The binder covered a largely helical surface of CGI121, a subunit of the EKC/KEOPS complex, here from Caligidae. That surface combined hydrophobic patches with charged side chains and extended to the target's C-terminal tail.

Target sequence: MKMDQRWDMCTEGNLQCSLALWKDVKNSSQLKDRILSQDIRDVCFINPTFLLEPFCAVVAANKAAIAQQRKSMITKSILTEILFNLSPSSNIRDALQTFGINDESTHLLGLIFLDKNSEATRFDALGVQGTRIPLDNLSKFSDESAIRKKYKVSNTVTDRSSLVKYVTSKIASKSLL

Starting design, a 63-residue minibinder: MIKKYVKKIVKVIEQYKNKKITEEQKKELFSKIFNDLDQPQDKGEYEKEKLKFISIIIDVAQQ

This is the structural model for those sequences.
């Protein structure tokens, strides 16, 4: 089972993104402080509670990478853009609060961009005090009820497969005319 | 394969721009098209097709 998986971004230069998942994280407050102080500038930490599947983050990252290339980002950094793209809201602060790392986080998803030929060794160097686990464990930490409320999911969407399709399409279609 | 779905998206965008459908109807039609892409059995290929579709729609929407 892969601990970190890669997806090609639809941009020039064969850019990829990679994801890592941790459980039992003890230092989220410290990690958040390092992000705010710009000691960490190359990893997007995402709250797994609001993430149905890893691919949801990949869609958000793909949109952010395309927007950066086209110089059409809404936010000032590609990492903030990913969190904004995940959110159904136009409010950047709300997106960061909901989908970003918080002081009490015990589970974290990390997202980095990397060149096709590079190794994803960055995750091991971040100093996350937690246990790396396979990405397919993500569903154990997502809060389906909170996600349904956040995305205002219709009550006609009754099973998880339909829910994943609904949420993924909302992320994909955000900000289209 | 993707070309037929792009034509459908172009029509949805035109209908929205011409005020024939609402923003909510546009989002619903996009969701239907996005999730109706021909699904190869390999999950990795399906994900690649969805990411590629998104990049094409961004290009179309920003013309």

Every structure and outcome described here was a model prediction, not an experimental result.

At the start, the binder's second helix lay along target residues K165 to S173 and reached L177 in the tail. Its third helix ran from target W7 across F55, V58 and V59 to I66 and R70. Each step was made on, and compared with, the best design so far.

## Step 1

The S31->F/Q62->N variant, modelled with the target, seemed no different as a binder. In helix 2, F31 traded serine's hydrogen bond to target S169 for packing against target Y166 and S169. In helix 3, the shorter asparagine lost glutamine's hydrogen bond to target R70 and only grazed it. A gain and a loss may have cancelled. The starting design was retained.

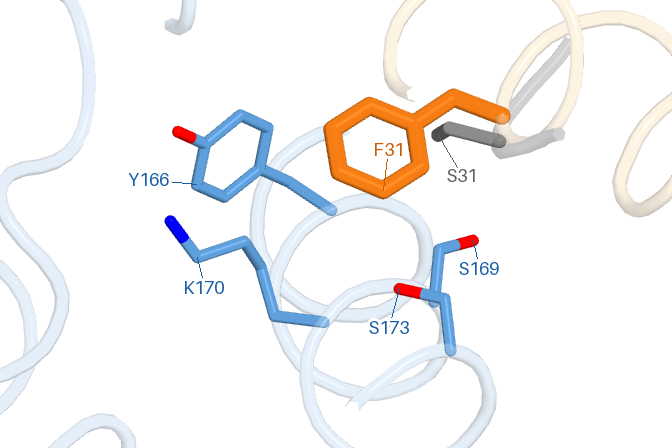
S31->F beside target Y166, S169, K170 and S173, with the old side chain gray, the new one orange and target residues blue. Throughout, dashed lines are the polar contacts of just the one model drawn; the discussion ignores those that don't recur across predictions.

## Step 2

E47->Q weakened the predicted interaction and was dropped. The glutamate, in helix 3, had hydrogen-bonded to target W7 and rested against target F55. Glutamine has nearly the same shape but no charge, which suggested that the carboxylate mattered. The variant could not be placed reliably, so its contacts were unknown.

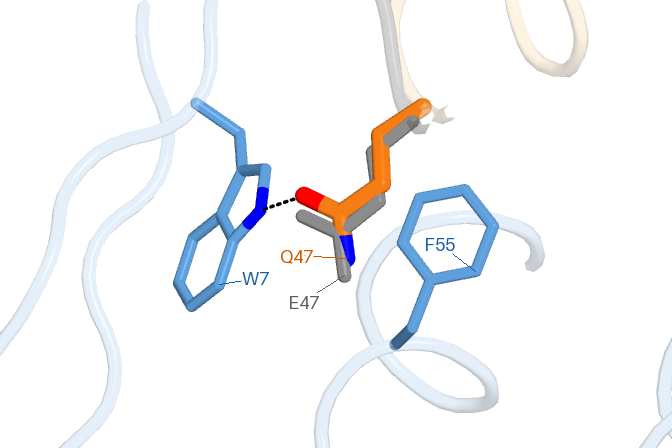
E47->Q with target W7 and F55.

## Step 3

The Q39->W/L51->N variant was predicted to bind far less tightly and was discarded. Binder Q39, in a loop, had made no lasting contact, whereas L51 in helix 3 had nestled among target F55, V58, V59 and N62. A polar amide would suit that mostly hydrophobic patch poorly, although no dependable pose emerged and the tryptophan could also have contributed.

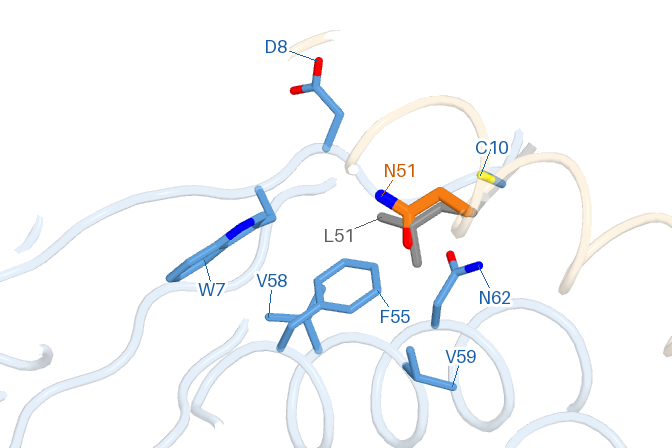
L51->N with target F55, V58, V59, N62 and nearby residues.

## Step 4

F34->I/I58->L was predicted to be highly detrimental to binding and was not kept. Binder F34 in helix 2 had lain against target T168, S169 and A172, and I58 in helix 3 against target I66. Both replacements stayed hydrophobic, so shape probably mattered, but the variant's position was too uncertain to show which fit had failed.

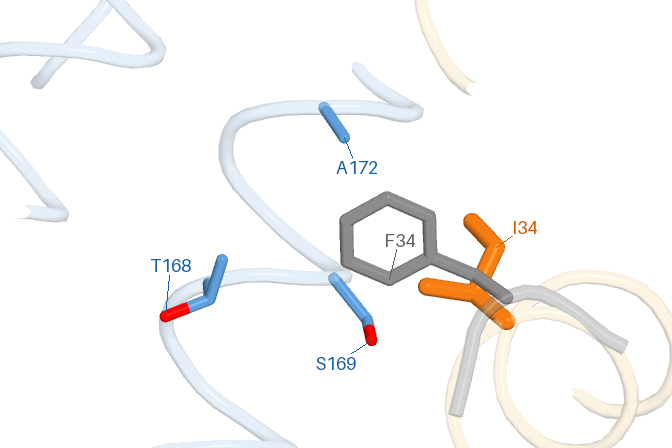
F34->I with target T168, S169 and A172.

## Step 5

K50->F/L51->W rendered the binder much less potent at binding in the model, and the starting design stood. Both helix 3 residues had touched target F55, with L51 also contacting V58, V59 and N62. Adjacent aromatic rings may have overcrowded this patch, though no trustworthy pose was available to confirm it.

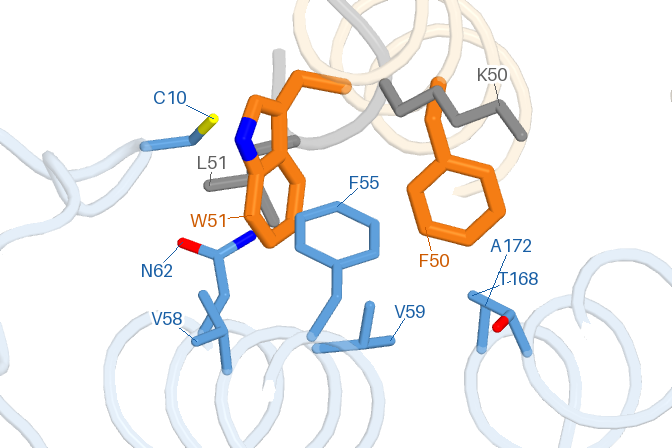
K50->F/L51->W with target F55, V58, V59, N62 and T168.

## Step 6

With K27->E/S31->F, computed binding was greatly enhanced, and this became the best design so far. In helix 2, K27 had only brushed target K170, a like charge. E27 lay against target K174 and hydrogen-bonded to the backbone of S175, while F31 gave up serine's hydrogen bond to cover target Y166, S169 and K170.

An acid plausibly suited this lysine-rich stretch, and a phenyl ring could bury both the tyrosine and the lysine's hydrocarbon stem. Since S31->F had brought no net gain with a different partner in step 1, neither substitution could be credited alone.

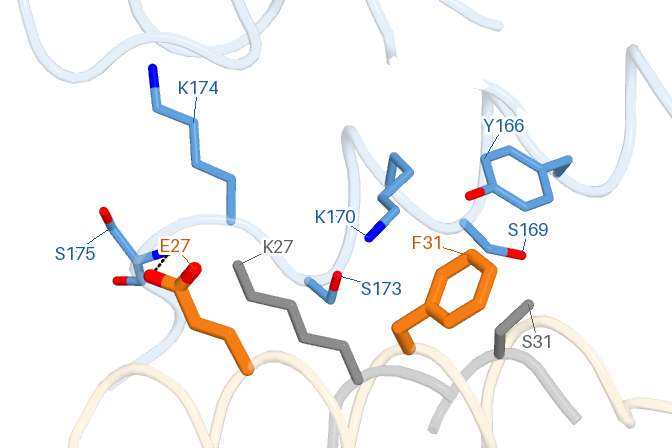
K27->E/S31->F with target Y166, S169, K170, K174 and S175.

## Step 7

Modelled in the complex, K26->Y/F31->I seemed a weaker binder and was set aside. Binder K26, in helix 2, had hydrogen-bonded to the backbone of target L176 and L177. Tyrosine packed on those leucines but bonded to target S173 instead, and I31 lay against target K165 and Y166. The binder shifted, and its E27 lost hold of target K174 and S175. Removing lysine's anchor on the tail was one possible cause.

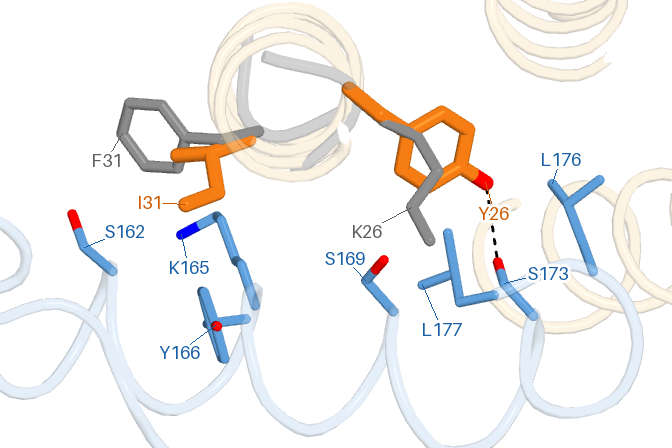
K26->Y/F31->I, with the old binder laid onto the new pose, near target K165, Y166, S173, L176 and L177.

## Step 8

F31->I/N35->Y strengthened the predicted interaction, and both substitutions were carried forward. I31 kept the packing against target Y166, S169 and K170 and added a backbone hydrogen bond to S173. One turn along helix 2, N35 had offered only backbone hydrogen bonds. Y35 packed against target K165 and Y166 and hydrogen-bonded to S162, as suits a broad ring with a polar tip. This step alone could not apportion the gain.

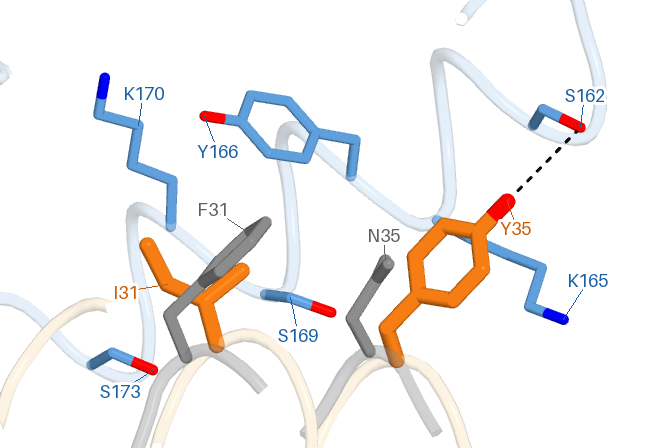
F31->I/N35->Y with target S162, K165, Y166, S169 and K170.

## Step 9

The F34->Y variant was expected to bind far less tightly and was rejected. Binder F34 had packed against target S169, A172 and L176. Tyrosine kept the first two but exchanged L176 for T168, and its hydroxyl found no hydrogen-bond partner on the target. Burying an unpaired polar group probably cost more than this snug site could repay.

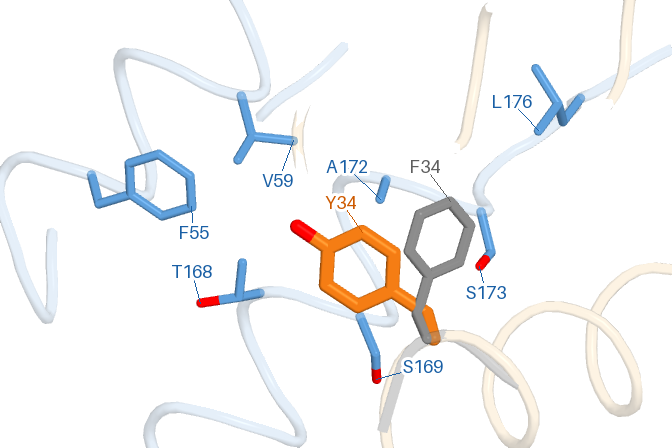
F34->Y with target T168, S169, A172 and L176.

## Step 10

I31->F was predicted to benefit binding and gave the new best design so far. The ring touched the same target residues as isoleucine, Y166, S169 and K170, and may have covered them more fully. The backbone hydrogen bond to target S173 disappeared, while binder E27 regained target K174.

This variant differed from the step 6 design only by N35->Y, so the two successive gains supported tyrosine at 35 as well as phenylalanine at 31.

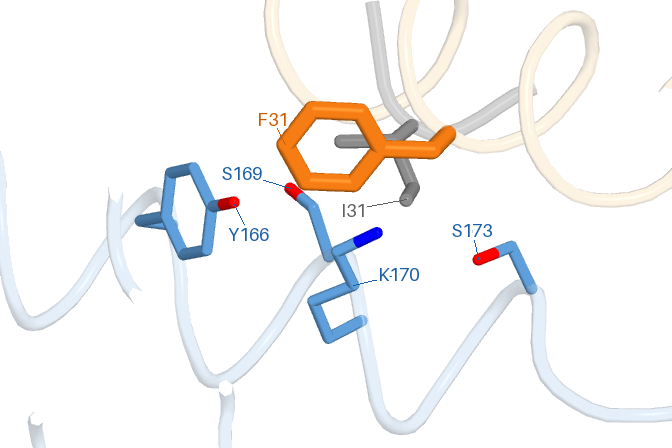
I31->F with target Y166, S169, K170 and S173.

## Step 11

K43->Y/E47->Q reduced the modelled binding strength and was not adopted. In helix 3, K43 had scarcely reached target E53, whereas Y43 hydrogen-bonded to it. Q47 kept glutamate's contacts with target W7 and F55. The contacts did not explain the decline, though it agreed with the result for E47->Q in step 2.

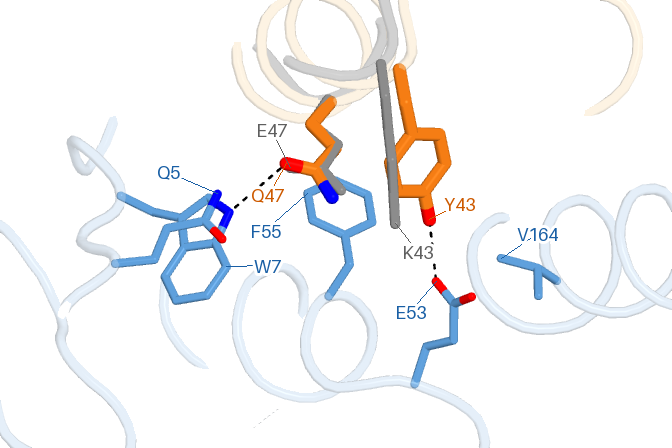
K43->Y/E47->Q with target W7, E53 and F55.

## Step 12

With K50->V, predicted binding was diminished, and the lysine stayed. Binder K50 had rested against target F55 and T168 while hydrogen-bonding to T168 and S169. Valine retained only F55. The site appeared to want a long hydrocarbon stem ending in a hydrogen-bond donor, able to span two target helices.

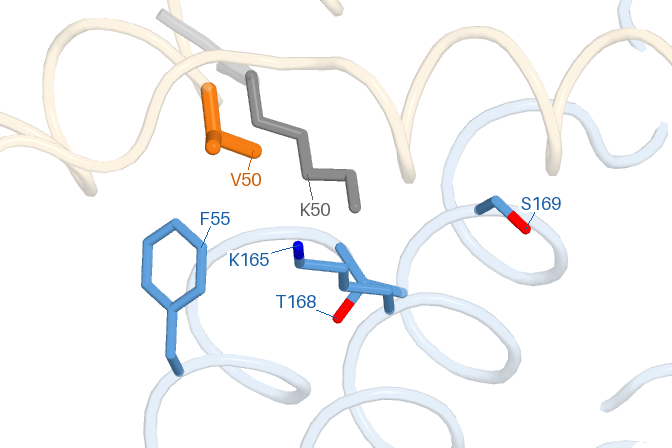
K50->V with target F55, T168 and S169.

## Step 13

E47->Q, now modelled in the improved binder, again seemed to bind more weakly and was dropped. Glutamine preserved the hydrogen bond to target W7 and the packing on F55, so these contacts gave no explanation. A carboxylate may accept a stronger hydrogen bond from tryptophan, or its charge may have helped over a longer range.

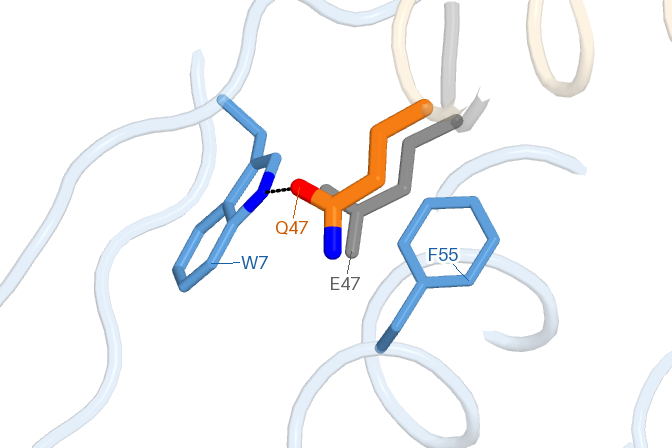
E47->Q with target W7 and F55.

## Step 14

K26->M greatly weakened the computed interaction and was discarded. Methionine lay against target L177 but could not replace lysine's hydrogen bond to the backbone of target L176. Binder E27 also lost target K174 and S175, pairing with K170 instead. As in step 7, the lysine's amino group seemed to be needed to hold the tail.

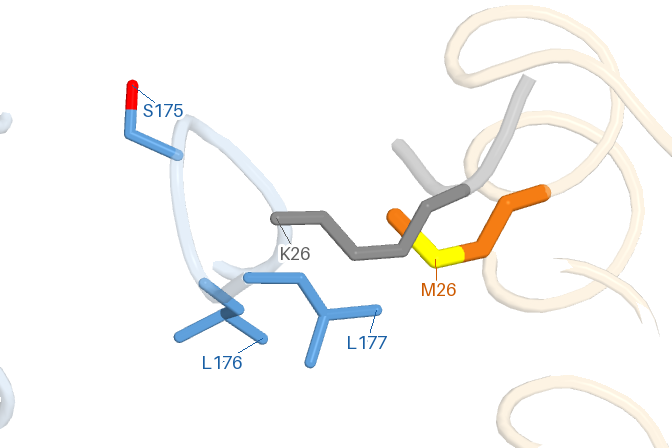
K26->M with target S175, L176 and L177.

## Step 15

The E47->Q/S55->K variant was predicted to bind less tightly and was not kept. Q47 still touched target F55 but lost the hydrogen bond to W7. In helix 3, binder S55 had only skimmed target C10 and I66. Lysine packed against both but brought a positive charge near target R70. Repulsion was plausible, although E47->Q alone had already been unfavorable.

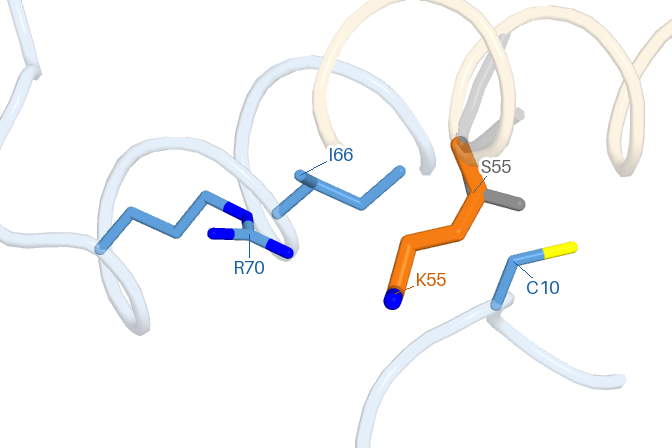
S55->K with target C10, I66 and R70.

## Step 16

L37->I was predicted to harm binding severely, and leucine was retained. Neither side chain at this loop position made steady contact with the target. Yet the binder shifted, its D38 forming a salt bridge with target K165 while its E27 lost target K174 and S175. Branching next to the backbone may have altered the loop and thus the placement of the helices.

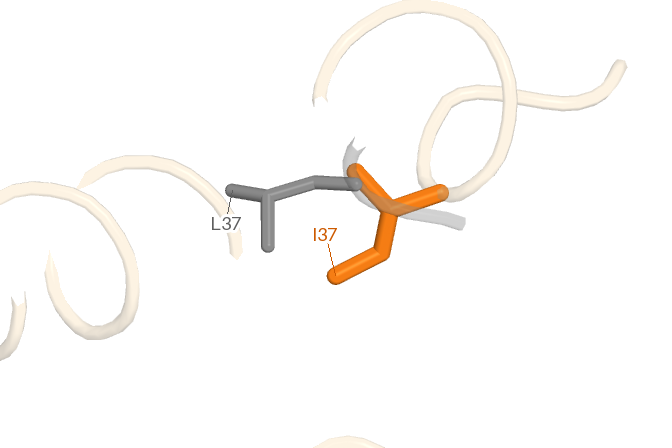
L37->I, with no target residue close enough to be drawn.

## Step 17

E47->Q/K50->V left the binder far weaker in the model and was rejected. Q47 kept its contacts with target W7 and F55, while V50 again lost target T168 and S169. Binder K26 and E27 also lost their hydrogen bonds to the tail. Each substitution had been unfavorable alone, and their costs appeared to accumulate.

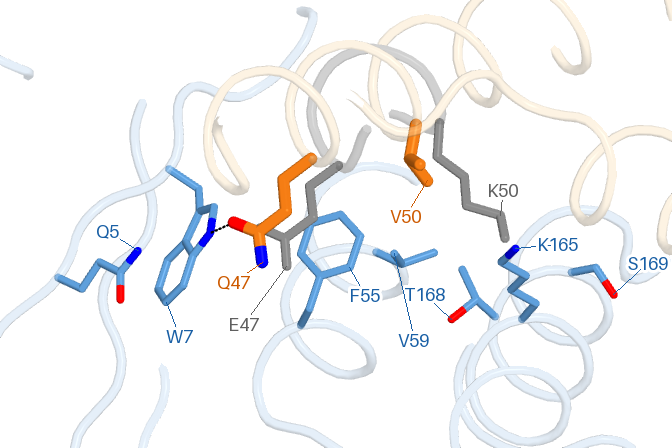
E47->Q/K50->V with target W7, F55, T168 and S169.

## What the target favored

The best design overall came from step 10 and carried K27->E/S31->F/N35->Y. It was predicted to bind far better than the starting design, with a confidently modelled interface.

Final sequence: MIKKYVKKIVKVIEQYKNKKITEEQKEELFFKIFYDLDQPQDKGEYEKEKLKFISIIIDVAQQ

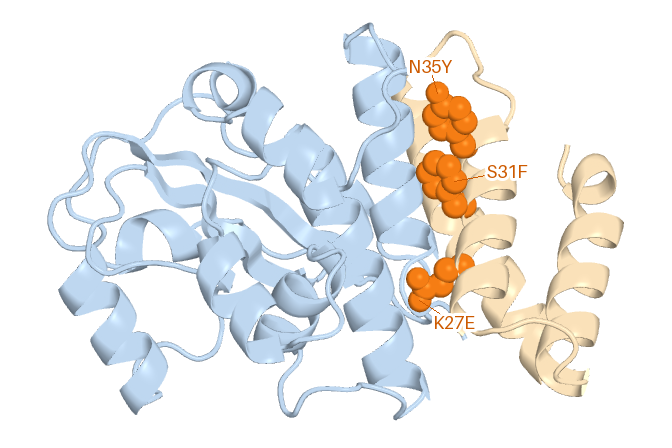
The whole final complex, with the target pale blue, the binder pale orange and the side chains that differ from the start as orange spheres.

On binder helix 2, the predictions favored an aromatic face: F31 over target Y166, S169 and K170, Y35 against target K165 and Y166, and F34, with no hydroxyl, against target A172 and L176. Near the target's tail they favored lysine at 26 to bond with the backbone and, tested only alongside F31, glutamate at 27 beside target K174.

On helix 3, they favored a charged E47 at target W7 and a long hydrogen-bond donor, K50, reaching target T168 and S169. Medium-sized aliphatic residues, L51 by target F55 and V59 and I58 by target R70 and L176, also seemed suitable, though each was changed only in pairs. Binder D59 and Q62 supplied polar partners for target R70.

The predictions argued against neutralizing E47, replacing K26 or K50 with hydrophobic residues, or putting isoleucine at loop position 37, even though it lay off the interface. More tentatively, they disfavored polar or bulky residues at 51 and a positive charge near target R70.